Q: The target is the bacterial Copper resistance protein C: MKIPSLVSGLALAAVGVTASAHAHLQKASPADGSVVTTSPSRIVLNFSEAARLTAASIQKGEQPRQNLKPLPASAAQQLSVPLPRLTPGSYSVSWRVVSADGHVMSGTLRFTLAPERAAEHPTQH

The starting minibinder is: PYEFDDQDYLLMRVLLPIYLRKLREAGREPTARGVRRFIRSIQRALEQGRDPSFLDDYYAEIENQ

Structure prediction before any mutation:
Amino acid sequence: MKIPSLVSGLALAAVGVTASAHAHLQKASPADGSVVTTSPSRIVLNFSEAARLTAASIQKGEQPRQNLKPLPASAAQQLSVPLPRLTPGSYSVSWRVVSADGHVMSGTLRFTLAPERAAEHPTQH
Amino acid sequence: PYEFDDQDYLLMRVLLPIYLRKLREAGREPTARGVRRFIRSIQRALEQGRDPSFLDDYYAEIENQ
Repeated sequence: MKIPSLVSGLALAAVGVTASAHAHLQKASPADGSVVTTSPSRIVLNFSEAARLTAASIQKGEQPRQNLKPLPASAAQQLSVPLPRLTPGSYSVSWRVVSADGHVMSGTLRFTLAPERAAEHPTQH
Repeated sequence: PYEFDDQDYLLMRVLLPIYLRKLREAGREPTARGVRRFIRSIQRALEQGRDPSFLDDYYAEIENQ
């Protein structure tokens, strides 16, 4: 038997990371798992502490991943990255930040762009 | 072979001064060999698609001297 502390190291590893004084993502726009009806102009990430964004990329479905630019030039709690005009589909945004004490955190934000109008003028008044 | 992009180099540029600061705070002098080893560790993690969480051990080792 390995260490009885929930052998499932996943829980232990996750707790260990969350228990440290690292920057943690508190909110994002678009929200993770959300559906938006218009192409968002930017990704906004809000962290518990100031952090430096060192990577941001976006992928539509399984198409090639595309790096986002420009990244903010300084550390901040709120980090914003402009987006190109998006077409309808499912998107994955990957990000990486570095805290002031040198710890690296990364994550993935997912959202779907689905236009409010499903068809053009099905009926005109 | 893996090619480092602009964001990979940005990570290295951001981490290097932090590493040097941690050495200074621990009363240690940087060496060219130590800097190269640190940068190569980041590069290997990037090449393997690994989480750079290994850096926590690196920093702890500096402070335990």

A: Every structure and every effect on binding described here comes from computation, with none measured in an experiment.

Q: What does P1Q do to the binder?

A: It is predicted to be harmless, though no help. Neither proline nor glutamine at the chain's tip engages the target. The binder's L15 loses touch with the target's G102, at no evident cost. The starting design remains the parent.

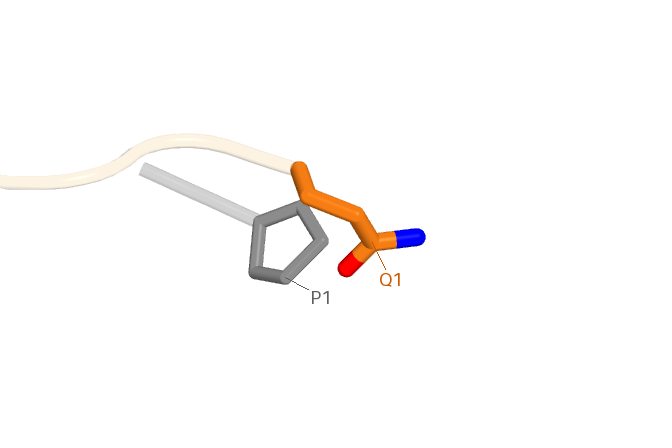
P1Q, with no target residue near enough to draw; in the close-ups, old side chains are gray, new ones orange and target residues blue. Here and below, any dashes link polar atoms that lie close in one sampled model; a bond that most other predictions lack is treated as absent in the text.

Q: What about Q7M, V14W and L55Y together?

A: This mutant is expected to reduce affinity greatly. In the binder's first helix, methionine still lies against the target's A55, N67 and L71, but cannot make glutamine's side-chain hydrogen bonds to the backbone of A56 and L68. W14 loses valine's contact with the target's V98, and Y55, in the third helix, gives up a faint touch on G102 and V104. The binder's K22, D56 and Y59 also lose hydrogen bonds, and a new salt bridge from its D8 to the target's R96 does not compensate. No single substitution can be blamed.

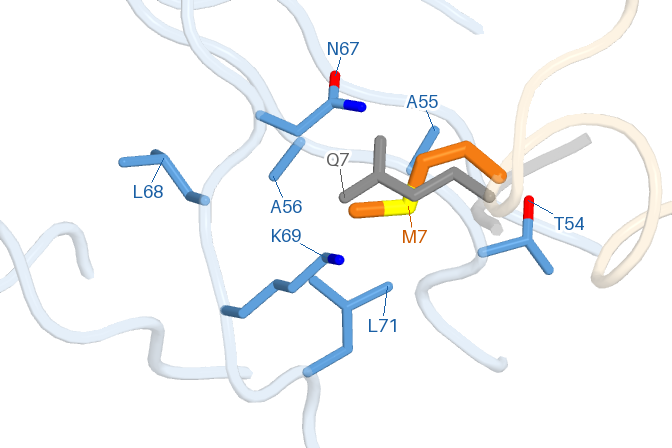
Q7M beside target residues T54, A55, A56, N67, L68, K69 and L71.

Q: How does I18G fare?

A: The calculation strongly disfavors it. In the parent, this first-helix isoleucine rests on the target's G102; the mutant cannot be placed on the target reliably. Glycine probably both removes that packing and loosens the helix.

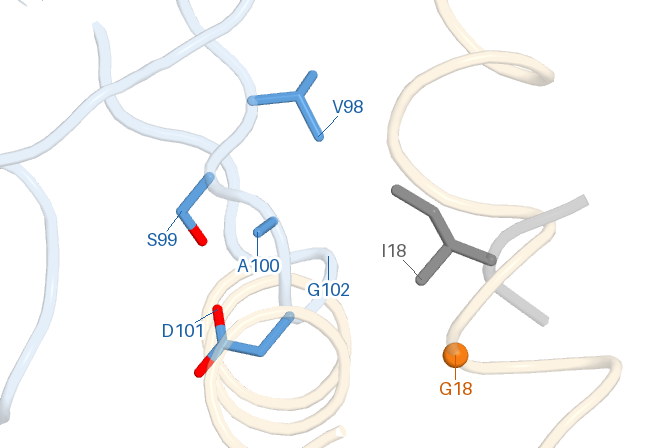
I18G overlaid on the parent's pose, near target residues V98, S99, A100, D101 and G102.

Q: And a large side chain there, I18W?

A: It is predicted to be very harmful, again leaving the binding arrangement uncertain. The target's G102 has no side chain, so the binder comes close to its backbone, where a tryptophan ring may not fit.

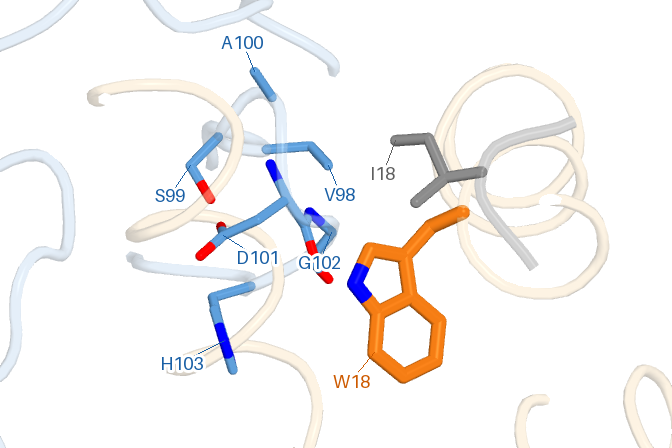
I18W overlaid on the parent's pose, near the target's stretch from V98 to H103.

Q: What happens with L15Q?

A: A large reduction in affinity is expected. Leucine reaches from the first helix to the target's V98, G102 and V104. Glutamine trades that for a hydrogen bond to the G102 backbone, while the binder's L11 loses the target's T54 and its Y59 loses a hydrogen bond to G102. A polar amide seems a poor cover for these valines.

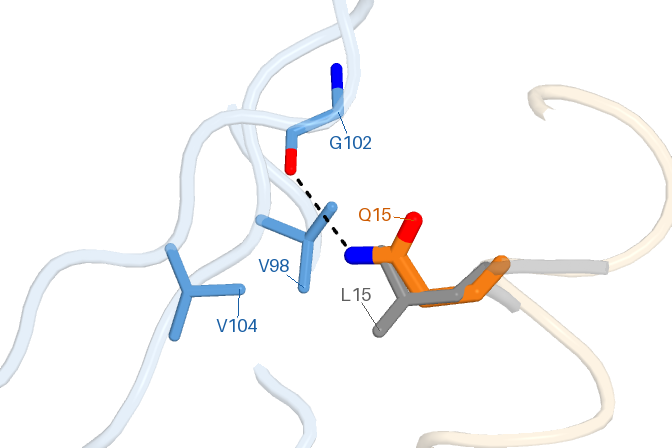
L15Q with target residues V98, G102 and V104.

Q: What does V14I do?

A: It is disfavored by the calculation. Isoleucine meets the same target residues as valine, R52, T54 and V98, so the contacts do not explain the loss. There may be no room for the extra carbon.

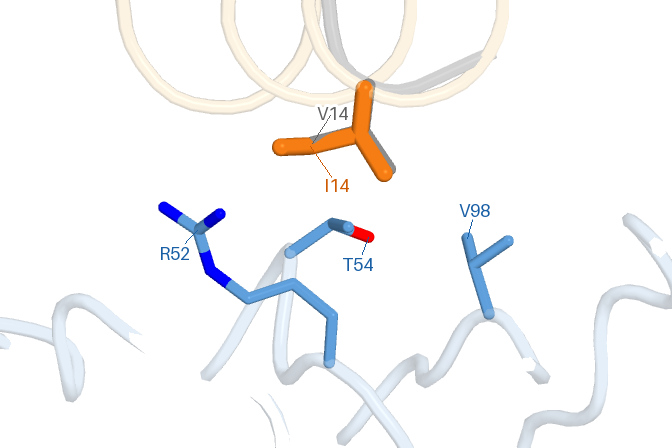
V14I with target residues R52, T54 and V98.

Q: What about P17D?

A: This substitution is expected to enhance affinity, and the mutant becomes the parent. Position 17 makes no lasting contact with the target either way. The binder's D51 gains a hydrogen bond to the target's S106, but its K22 and Y59 lose theirs and L15 leaves G102, so contacts give no clear explanation. Removing a proline from within the first helix may let it settle better.

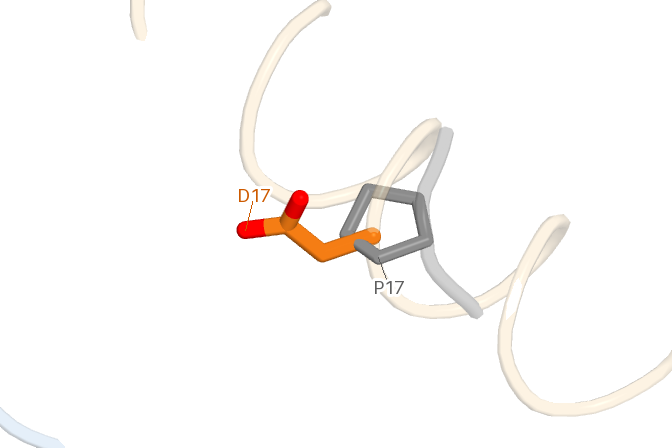
P17D, with no target residue close enough to show.

Q: How do D8Y, L11M and L46E behave in combination?

A: They are predicted to be very harmful. Y8 gives up aspartate's glancing contact with the target's R96, while M11 lies against T54 and R96 as leucine does. In the binder's second helix, E46 turns a faint contact with R96 into a salt bridge. Losing leucine there might weaken the binder's own packing, but the effects cannot be separated.

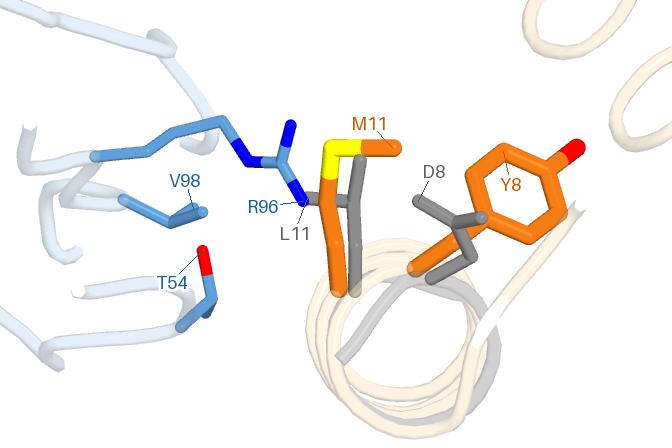
L11M and D8Y with target residues T54, R96 and V98.

Q: And L11K alone?

A: The calculation heavily disfavors it and finds no dependable placement for the binder. Leucine lies against the target's T54 and R96, so lysine would probably bring a positive charge beside the arginine.

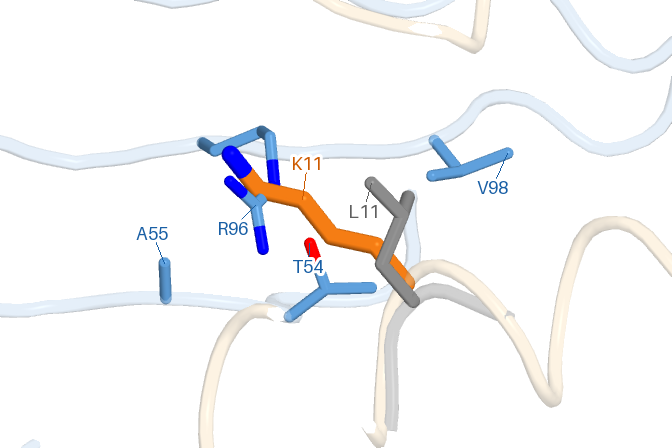
L11K overlaid on the parent's pose, near target residues T54, A55, R96 and V98.

Q: What does V14H do?

A: It is expected to reduce affinity sharply. Histidine keeps the target's R52 but loses T54 and V98, and a salt bridge from the binder's D6 to the target's K69 does not make up for it. With isoleucine and tryptophan also in disfavored mutants, this site appears to suit a small nonpolar side chain.

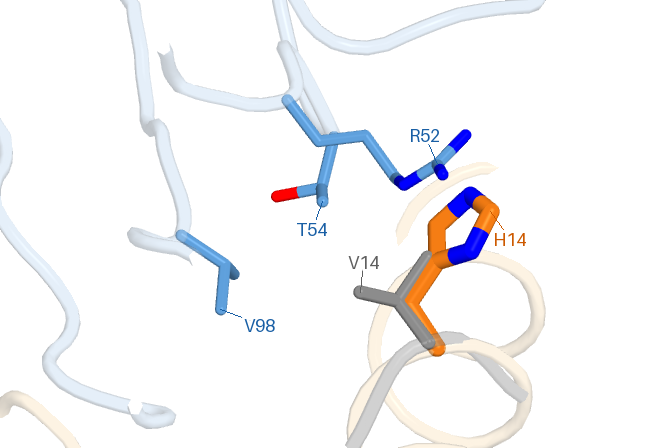
V14H with target residues R52, T54 and V98.

Q: What about A26K, R50E and P52F together?

A: The set is predicted to be helpful, and all of it passes into the new parent. Binder positions 26, in the first helix, and 50, in a loop, hold no stable target contact before or after. F52 sits against the target's V104, as proline does, perhaps covering it more fully. The binder's K22 and Y59 regain hydrogen bonds to the backbone of the target's D101 and G102, while D51 loses its bond to S106. Credit belongs only to the group.

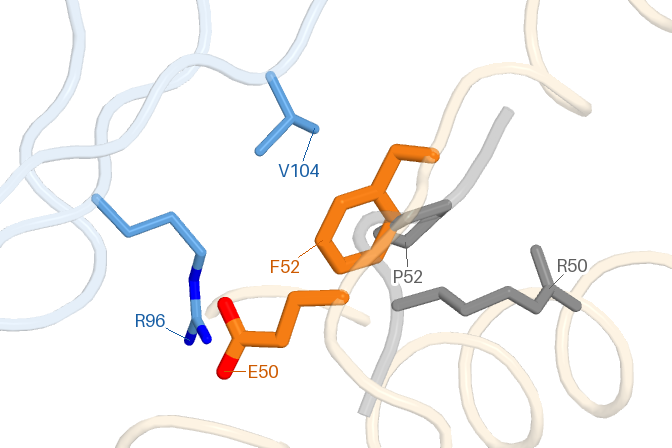
P52F and R50E with target residues R96 and V104.

Q: How does D5H fare?

A: It is predicted to be harmful. Aspartate, in the loop before the first helix, hydrogen-bonds to the target's N67, which histidine only grazes. The binder's D8 gains a salt bridge to the target's R96, but its R13 comes near the target's R52, and those like charges may contribute to the loss.

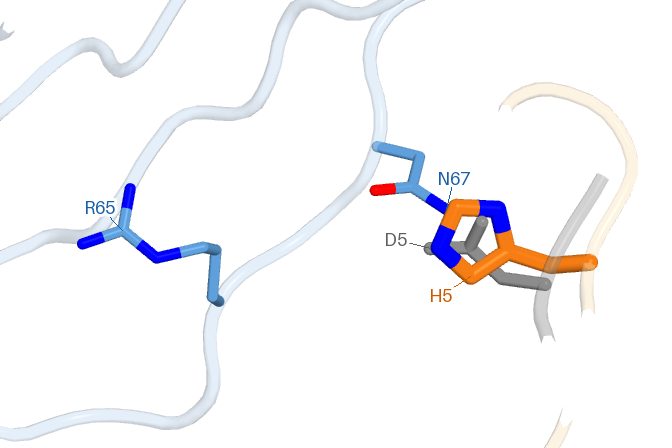
D5H with target residues R65 and N67.

Q: What happens with I18Q?

A: Affinity is expected to be reduced. Glutamine keeps the packing against the target's G102 and adds hydrogen bonds to the backbone of S99 and G102. These may not repay the cost of taking an amide out of water. Alongside glycine and tryptophan, this suggests a preference for a medium-sized nonpolar residue.

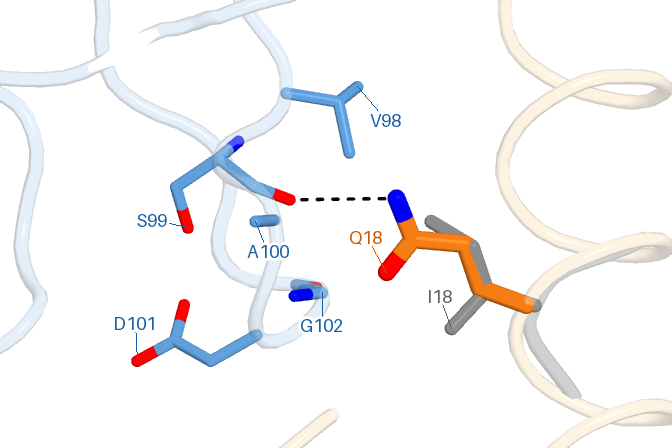
I18Q near the target's stretch from V98 to G102.

Q: And L55F?

A: The calculation disfavors it. Leucine brushes the target's G102 and V104, whereas phenylalanine, like tyrosine earlier, loses that touch. So faint a contact explains little; a ring may fit poorly within the binder itself.

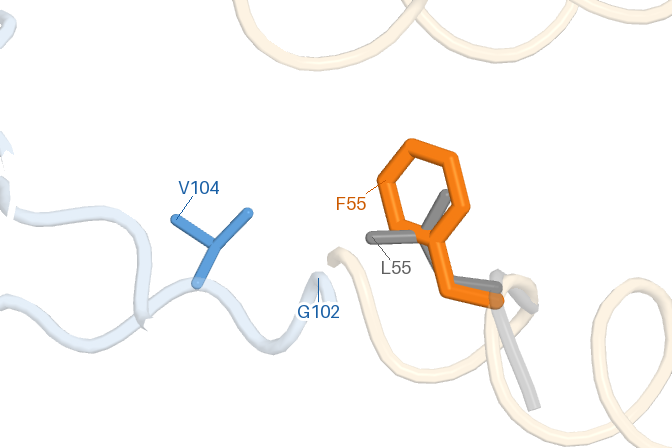
L55F with target residues G102 and V104.

Q: What does A32P do?

A: It is favored by the calculation and is carried into the parent. Neither residue engages the target, so direct contacts offer no explanation. Proline can suit the opening turn of a helix, and may steady the binder's second helix.

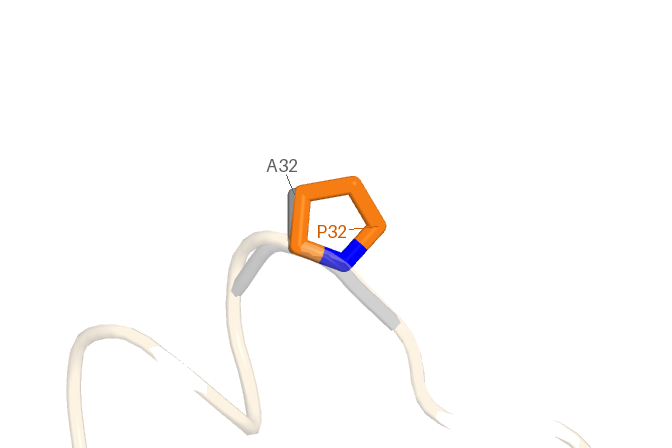
A32P, with the earlier binder overlaid on the new pose and no target residue near enough to draw.

Q: What about R21Y?

A: It is predicted to be harmless but brings no gain, so the parent stays. Tyrosine drops arginine's hydrogen bond from the first helix to the backbone of the target's A100. A salt bridge that the parent now shows between its E50 and the target's R96 also disappears. Neither seems essential.

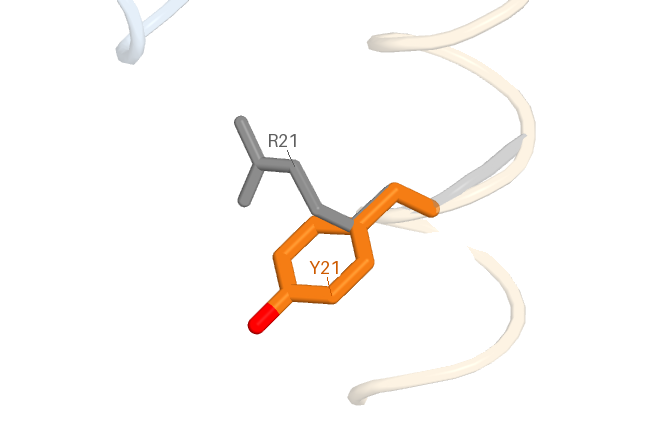
R21Y, with the parent overlaid on the mutant's pose and no target residue near enough to draw.

Q: How do D8E, L10F and E50Y fare together?

A: A large drop in affinity is expected, and the mutant's position on the target is unclear. In the parent, D8 skims the target's R96, L10 rests on T54 and E50 pairs with R96. Phenylalanine might crowd T54, and tyrosine cannot form a salt bridge, but no cause is isolated.

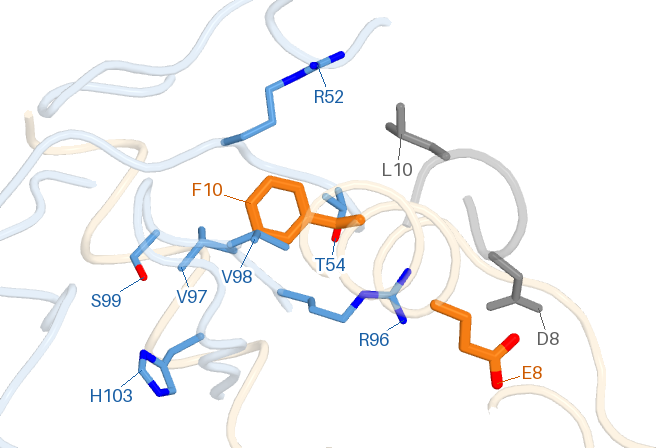
L10F and D8E overlaid on the parent's pose, near target residues including R52, T54, R96 and V98.

Q: And D5N?

A: It is expected to leave affinity about the same, and is not kept. Asparagine only grazes the target's N67, and the binder's E50 loses its salt bridge to R96. Since both asparagine and histidine give up the N67 hydrogen bond, histidine's penalty probably has another source.

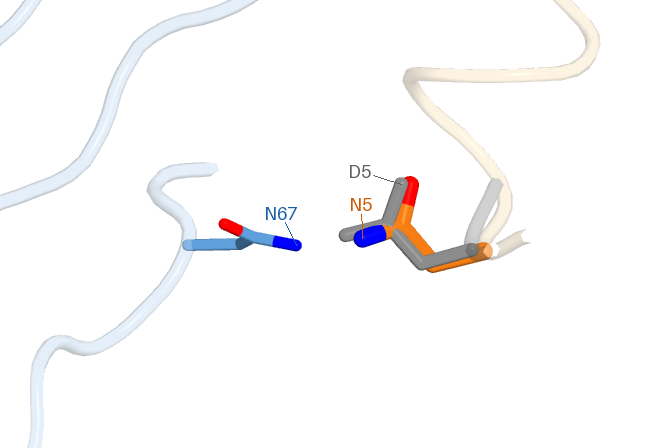
D5N with target residue N67.

Q: Which design is best overall?

A: The one carrying P17D, A26K, R50E, P52F and A32P. The calculation favors it greatly over the start and models its interface with confidence. Its sequence is: PYEFDDQDYLLMRVLLDIYLRKLREKGREPTPRGVRRFIRSIQRALEQGEDFSFLDDYYAEIENQ

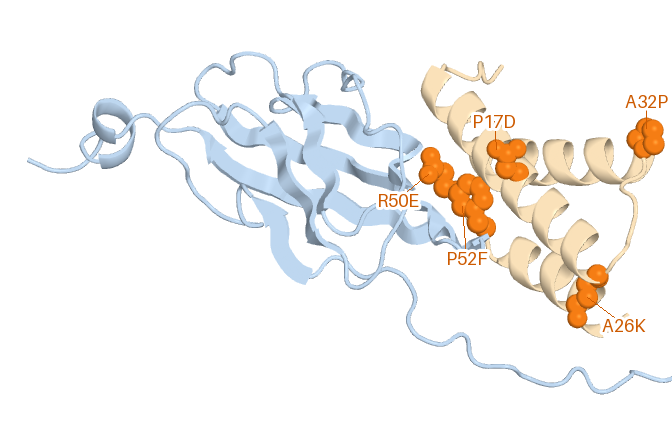
The final complex, with the target pale blue, the binder pale orange and side chains that differ from the start as orange spheres.

Q: What does this target want from a binder?

A: The predictions favor a helix laying closely fitted nonpolar side chains across the target's strands: L10 on T54, L11 on T54 and R96, V14 on R52, T54 and V98, L15 on V98 and V104, and I18 on G102. The binder's Q7 reaches the target's A56 and L68 backbone, though it is never varied alone. Around this core, the binder's F52 covers the target's V104, D56 bonds to H103, and K22 and Y59 bond to the backbone of D101 and G102. Polar contacts from binder positions 5, 21 and 50 appear dispensable.

The predictions argue against positive charge at binder position 11, anything larger than valine at 14, glutamine at 15, glycine, tryptophan or glutamine at 18, and a ring at 55. Extra hydrogen bonds or salt bridges do not guarantee a gain. The favored mutants leave the nonpolar core residues alone and change positions at its edge or off the interface, possibly helping the binder present that core.